User: My target is a DUF4142 domain-containing protein from Hymenobacter: MTYFPLLTLALLVAVPEVPTTAGPTAVEHYQQNPAETKFNRLGADMMAVVQRALSATNDAEAIATLQKEGAPLRQQAQQLRPTYAQWMAGLSSREKAGVRARLQNSSFATYFGTLETDPQLNNRLRSNPKLNQAVKDLLSTLDMRAK

My starting nanobody is: QVQLVESGGGLVQPGGSLRLSCAASGFLFIFYRMNWVRQPPGKGLEWVSGIDADGFDETYADSVEGRFTIIRDNDKKMVYLQMTSLKTEDTAVYYCAKDKRRFSTSSRNLDYLESEGQGTQVTVSS

Backbone model:
């Protein structure tokens, strides 16, 4: 009995299946499409920039960090967007659900959630609309739909 | 703080068209699946359509598939429901609803949704 659903076991769907007969260890591991790998790298880099920016108590300094270090990330997102969009369009619904499940479990998605749920971070962003906008502008680069 | 403001409803004849709008604010819009739900007269809420945060997965209730189109505009933080070939059974108050979960997968489960607006009335009548 593996760790399986941890604490969120009741979240989902019916209990899947009996495992197949015990065979050798799985022969292959899942390999991400290069577009997914690049997106995950972009998300992680974005997390690092936001963390560095918000480590400064001076909001003007935080904004400057977001703008300066965010610029190459925006360029990377722009370059990735058409490839990512084409890849996603070719996926089945099951494959898209897998991509989204991996995203939900990523460290950067978890961190970005704290911007809304952690009282200190949330209050800081609400108290300074320019800082809030700078964070929001950077995070918008994760929007992979064609513009 | 979540604010969802629906508009665009009205009275229309069967076979007609309407486009509903939802203006969203107070949350990181691009991280959330957005949905339309409706409440027909004297009935409970039913899910109509949803669109994932990345916009690549649009889903529809069987009763509206092929007639309704959900659209999101992440720059404007807007969600739309383009309705065509309207039928009398489409008469309802329509609500825009945010999935509570960040980056969620497609789900028709109303328990994951929150709606903050007053809705917009759509009446399909001769």
């Amino acid at each position: 009995m593996t760790y399986f659903p941890l604490l969120t076991l009741a979240l989902l769907v019916a209990v899947p299946e009996v495992p197949t007969t015990a065979g050798p260890t799985a022969v292959e591991h899942y390999q991400q499409n290069p577009a997914e790998t690049k997106f995950n790298r972009l998300g992680a880099d974005m997390m690092a920039v936001v963390q560095r920016a918000l480590s400064a108590t001076n909001d003007a300094e935080a904004i400057a960090t977001l703008q300066k270090e965010g610029a190459p990330l925006r360029q990377q997102a722009q370059q990735l967007r058409p490839t990512y969009a084409q890849w996603m369009a070719g996926l089945s619904s099951r494959e898209k659900a897998g991509v989204r499940a991996r995203l939900q479990n990523s460290s950067f998605a978890t961190y970005f959630g704290t911007l809304e749920t952690d009282p200190q971070l949330n209050n800081r962003l609400r108290s300074n609309p320019k800082l809030n906008q700078a964070v929001k502008d950077l995070l918008s680069t994760l929007d992979m739909r064609a513009k | 703080q979540v604010q969802l403001v629906e508009s665009g409803g009205g009275l229309v004849q069967p076979g007609g068209s309407l486009r509903l709008s939802c203006a969203a604010s107070g949350f990181l819009f691009i991280f959330y699946r957005m949905n339309w739900v409706r409440q027909p007269p004297g009935k409970g809420l039913e899910w109509v359509s949803g669109i994932d945060a990345d916009g690549f997965d649009e889903t529809y209730a069987d009763s509206v598939e092929g007639r309704f189109t959900i659209i999101r505009d992440n720059d404007k933080k807007m969600v739309y429901l383009q309705m065509t070939s309207l039928k009398t059974e489409d008469t309802a108050v329509y609500y825009c609803a945010k999935d509570k979960r960040r980056f969620s997968t497609s789900s028709r489960n109303l328990d994951y949704l929150e709606s903050e607006g007053q809705g917009t009335q759509v009446t399909v009548s001769s």

How does it sit?

Expert: Mostly against helices. Numbering sequentially along each chain, binder F31 rests on target F112, L139 and L142, while binder F56 and F103 cover two other largely nonpolar patches. Binder D52, D54 and D57 form salt bridges with target R100, and binder Y32 and the L28 backbone hydrogen-bond to target E116. All structures and binding changes here are computed, not measured.

User: Binder F31 touches target F112, L139 and L142, and binder F103 touches target L103, Q104 and A109. Is F31A with F103V a gain-of-affinity change?

Expert: No, predicted affinity falls sharply, and no reliable pose emerges. Losing both rings probably strips away nonpolar contact, though neither mutation can be blamed alone.

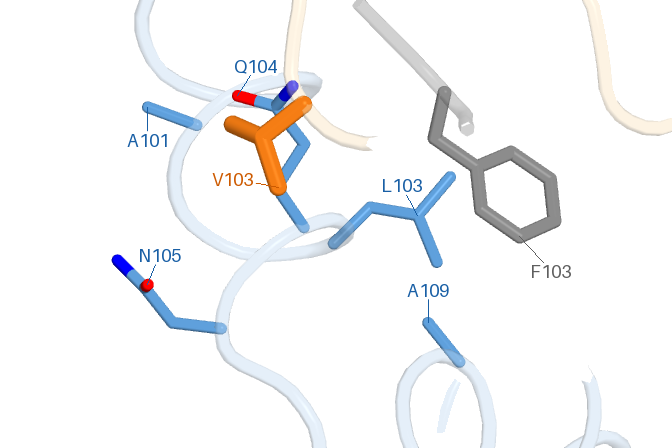
F103V overlaid on the earlier pose near target L103, Q104 and A109, with the old side chain gray, the new orange and target residues blue. These views use one predicted model apiece and draw its polar contacts as dashes; the text goes by what most predictions agree on, which may be fewer bonds.

User: Binder Y112 has no consistent target contact. Is Y112D deleterious to binding?

Expert: No, it is predicted to be neutral. Aspartate also finds no lasting partner, which may explain the tolerance. The binder's G55 backbone gains a hydrogen bond to target R145, but the starting design remains the baseline.

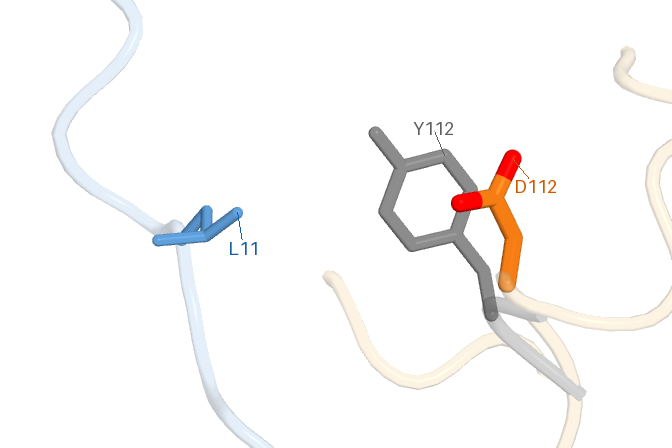
Y112D with target L11.

User: Binder D57 pairs with target R100, while binder R102 touches target G113 and hydrogen-bonds through its backbone to Q104. Should I expect D57E with R102M to boost binding?

Expert: Yes, a boost is predicted, and both enter the baseline. E57 keeps the salt bridge and hydrogen-bonds to target S93. M102 lies against target A109 and F112, although binder F56 loses some contacts. Longer acidic reach and a better nonpolar match may both contribute.

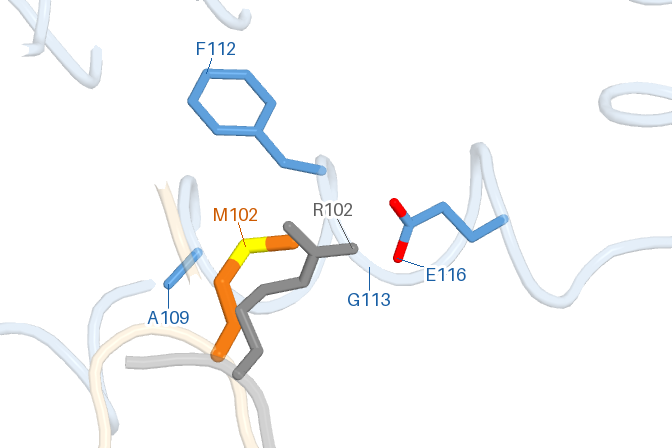
R102M with target A109, F112 and G113.

User: Binder G55 grazes target R145, and binder K100 has no stable contact. Should G55S with K100Y be considered a downgrade from the baseline?

Expert: Yes, a large predicted downgrade, with no dependable pose to explain it. Glycine may allow a backbone shape that serine disfavors, or tyrosine may fit poorly.

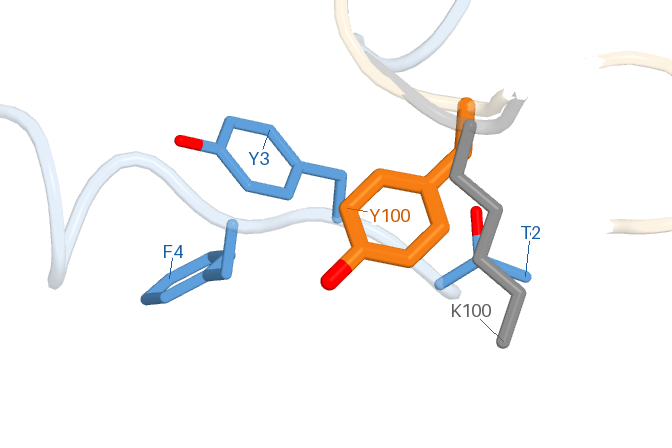
K100Y overlaid on the earlier pose, with target T2, Y3 and F4.

User: Binder S104 only brushes target R100 and Q104. Is S104W harmful or helpful?

Expert: Very harmful, the prediction suggests. No convincing pose remains, perhaps because tryptophan is too bulky for this spot.

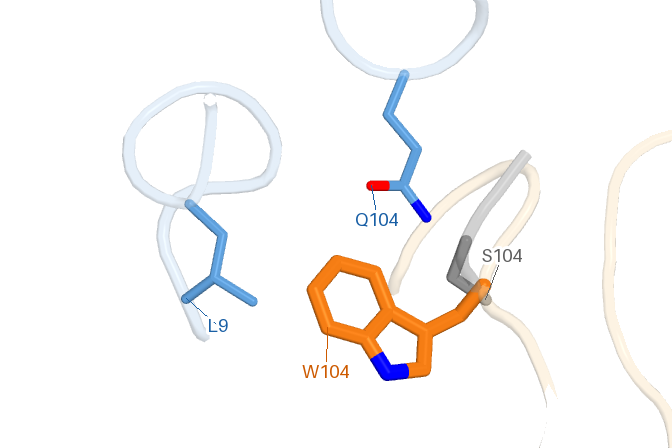
S104W with target L9 and Q104.

User: Binder Y32 leans on target E116 and hydrogen-bonds to it. Is Y32L a gain-of-affinity substitution?

Expert: No, it greatly reduces predicted affinity. Leucine makes no persistent contact, binder L28 loses its backbone bond to E116, and binder F31 leaves target F112. A new salt bridge from binder K98 to E116 does not compensate. Tyrosine's ring and hydroxyl probably hold this loop in place.

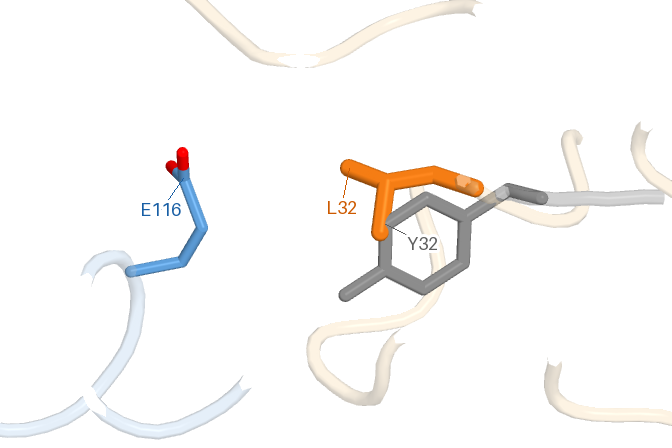
Y32L with target E116.

User: Binder T105 sits against target A97, R100 and A101. Should I expect T105P to boost binding?

Expert: Yes, a boost is expected, and it joins the baseline. Proline keeps only A97, but the pose shifts: binder F56 regains target Y84 and R145, and binder E57 meets target K96, while binder I30 and D75 lose contacts. Proline may stiffen the loop in a favorable shape.

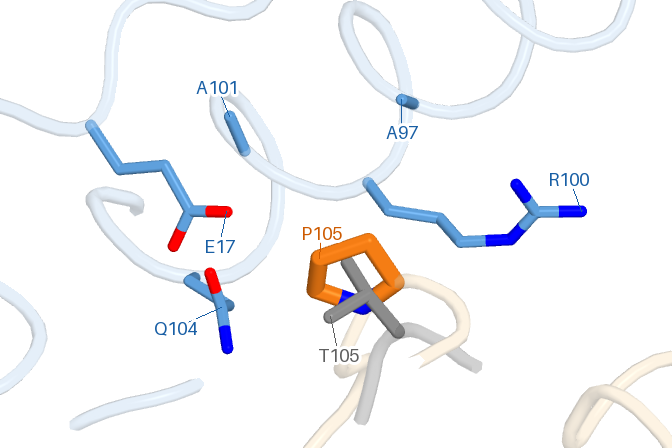
T105P with target A97, R100 and A101.

User: Binder F56 nestles against target Y84, A85, M88 and R145. Is the F56V variant a downgrade?

Expert: Yes, a severe one in the prediction. The nanobody shifts, valine merely grazes target K96, and binder E57 loses its hold on target S93 and K96. Valine is hydrophobic but probably too short to span the patch.

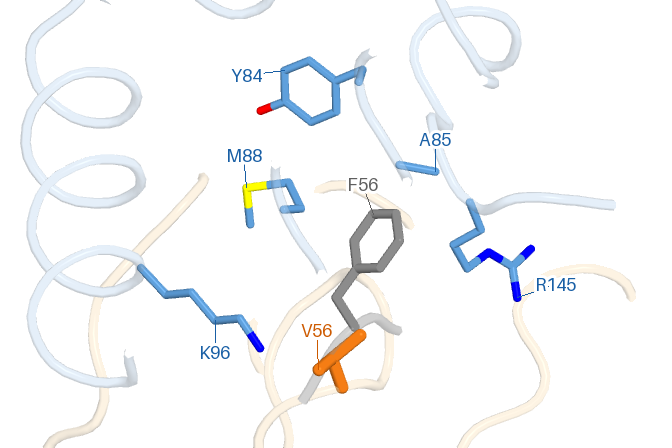
F56V with target Y84, A85, M88 and K96.

User: Binder K98 has no regular partner, while binder F103 touches target L103 and A109. Is K98F with F103L harmful or helpful?

Expert: Strongly harmful, as modelled, leaving no trustworthy pose. Position 103 may need its ring, or phenylalanine at 98 may disturb the loop's base.

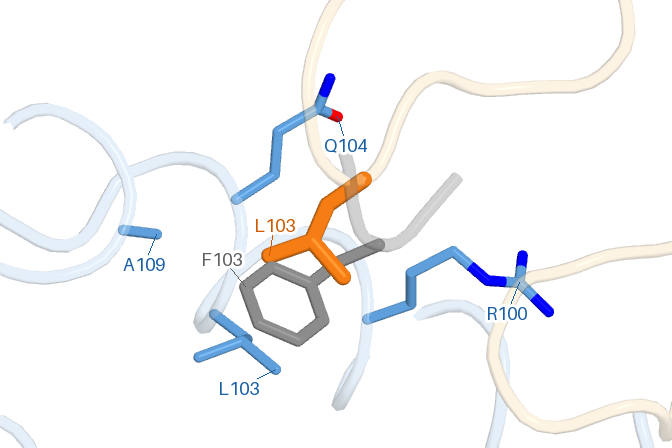
F103L with target L103, Q104 and A109.

User: With binder F56 still on target Y84, A85, M88 and R145, is F56Q a gain-of-affinity substitution?

Expert: No, computed affinity drops steeply. The pose moves and glutamine retains only M88. Binder I30 and D75 recover contacts, but a flexible polar side chain seems a poor replacement for the broad ring.

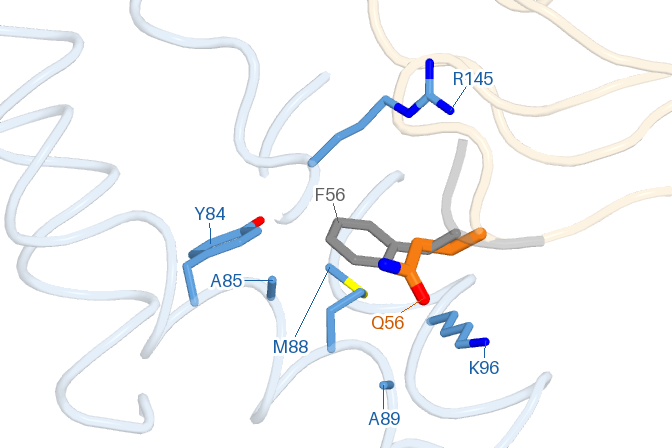
F56Q with target Y84, A85, M88 and R145.

User: Binder D54 lightly touches target M88, R100 and R145, beside that same F56 patch. Is D54Q with F56E deleterious?

Expert: Yes, it is predicted to be deleterious. In a shifted pose, Q54 skims target Y84, M144 and R145, while E56 touches target M88 and K96, bonding to the latter through its backbone. Ring loss probably hurts again. New contacts, including binder R72 on target R145, may explain why the decline is milder than with F56Q.

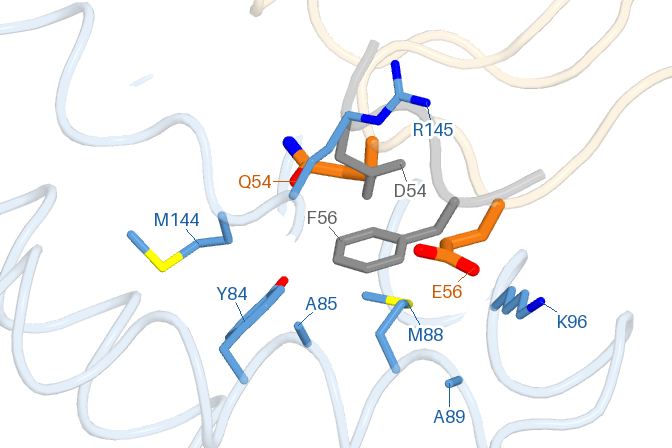
F56E and D54Q with target Y84, M88, K96 and R145.

User: Binder K100 lacks a lasting contact, and binder E114 brushes target T2 and Y3. Should I expect K100W with E114T to boost binding?

Expert: No, expect a large decline. The pose changes, with W100 just reaching target F4 and T114 grazing target Y3. These faint contacts do not explain the loss.

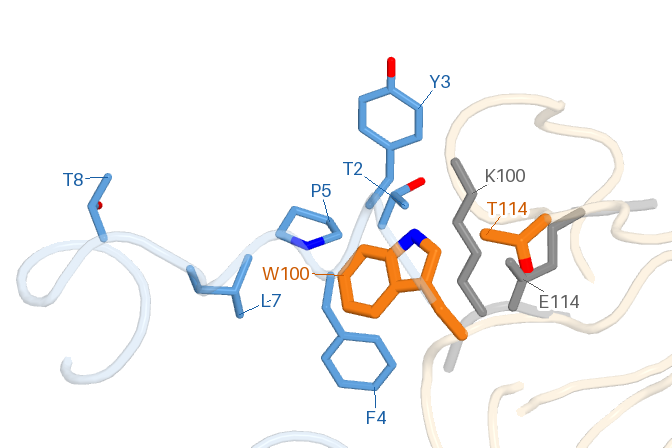
K100W and E114T with target T2, Y3 and F4.

User: Binder D52 forms a salt bridge with target R100, and binder F103 rests on target L103 and A109. Should D52E with F103Y count as a downgrade?

Expert: No, it is a predicted upgrade and becomes the baseline. E52 lies against R100 without the salt bridge, Y103 keeps the ring's contacts and adds target Q104, and binder I30 reaches target L142. Broader packing may be responsible, but neither mutation is isolated.

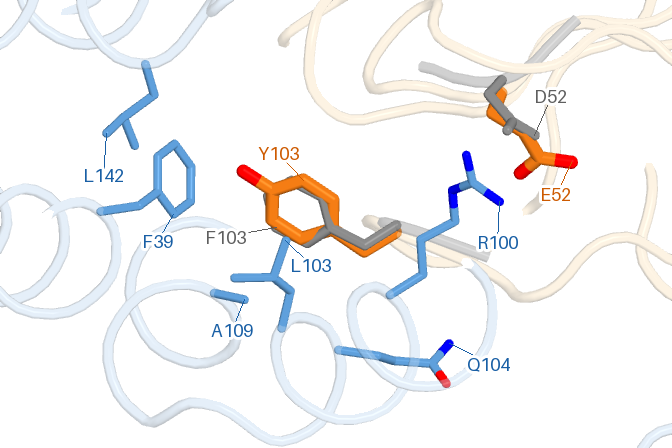
F103Y and D52E with target R100, L103, Q104 and A109.

User: Binder L28 touches target E116, K136 and L139, with a backbone bond to E116, and binder Y103 covers target L103, Q104 and A109. Is L28F with Y103F harmful or helpful?

Expert: Neither, according to the prediction, so the baseline stays. Both positions keep their contacts. F28 adds target L115 and binder M102 meets E116, while binder I30 loses target L142. The hydroxyl at 103 may be dispensable, unless the mutations offset each other.

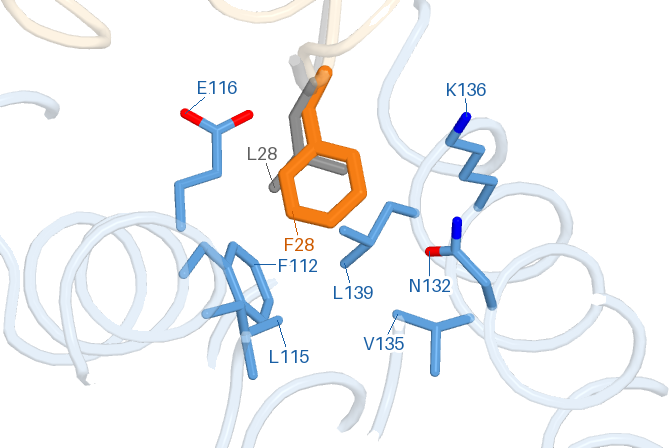
L28F with target L115, E116, K136 and L139.

User: Binder F56 contacts target Y84, A85, M88, M144 and R145, and binder Y103 still covers target L103, Q104 and A109. Is F56L with Y103D a gain-of-affinity change?

Expert: No, predicted affinity is far lower, with no credible pose. Removing both rings and placing a charge by a nonpolar patch probably undermines the packing.

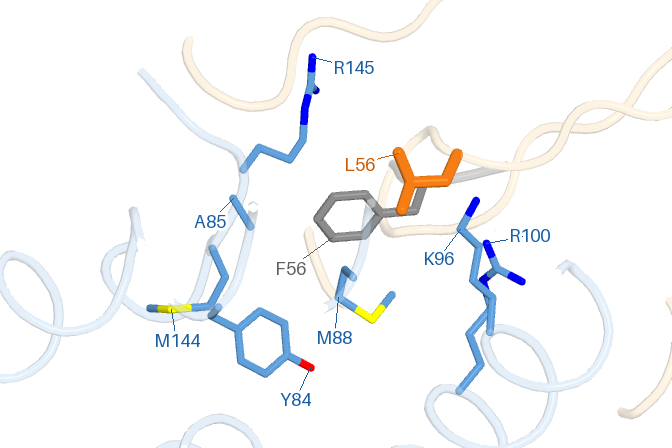
F56L with target Y84, A85, M88, M144 and R145.

User: Which design comes out best, and what does this target want?

Expert: The best carries D52E, D57E, R102M, F103Y and T105P, has a confidently modelled interface, and is predicted to bind far better than the start: QVQLVESGGGLVQPGGSLRLSCAASGFLFIFYRMNWVRQPPGKGLEWVSGIEADGFEETYADSVEGRFTIIRDNDKKMVYLQMTSLKTEDTAVYYCAKDKRMYSPSSRNLDYLESEGQGTQVTVSS

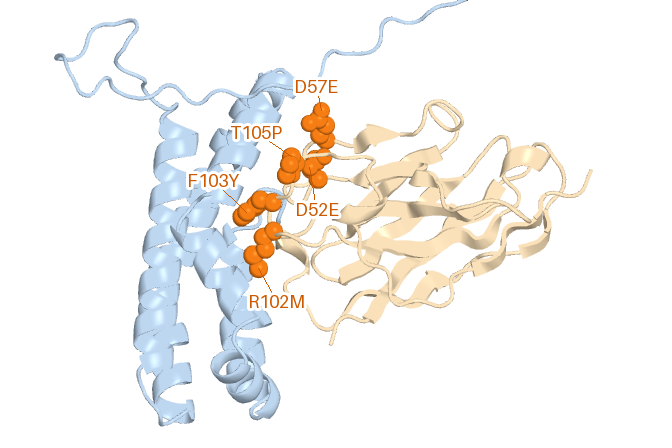
The final complex, target pale blue and binder pale orange, with side chains that differ from the start as orange spheres.

The predictions favor aromatic rings on the target's nonpolar patches. The clearest case is binder F56, against target Y84, A85 and M88. Binder F31 on target F112, L139 and L142, and tyrosine or phenylalanine at binder 103, also appear important, though that evidence comes from paired mutations.

Around these, they favor binder Y32 bonding to target E116, acidic side chains at binder 52, 54 and 57 around target R100, and proline at binder 105. Methionine at binder 102, introduced alongside E57, seems to suit target F112.

They argue against smaller or nonaromatic replacements for those rings, and against tryptophan at binder 104. Aromatics in place of binder K98 or K100 also look risky, although each came with another mutation.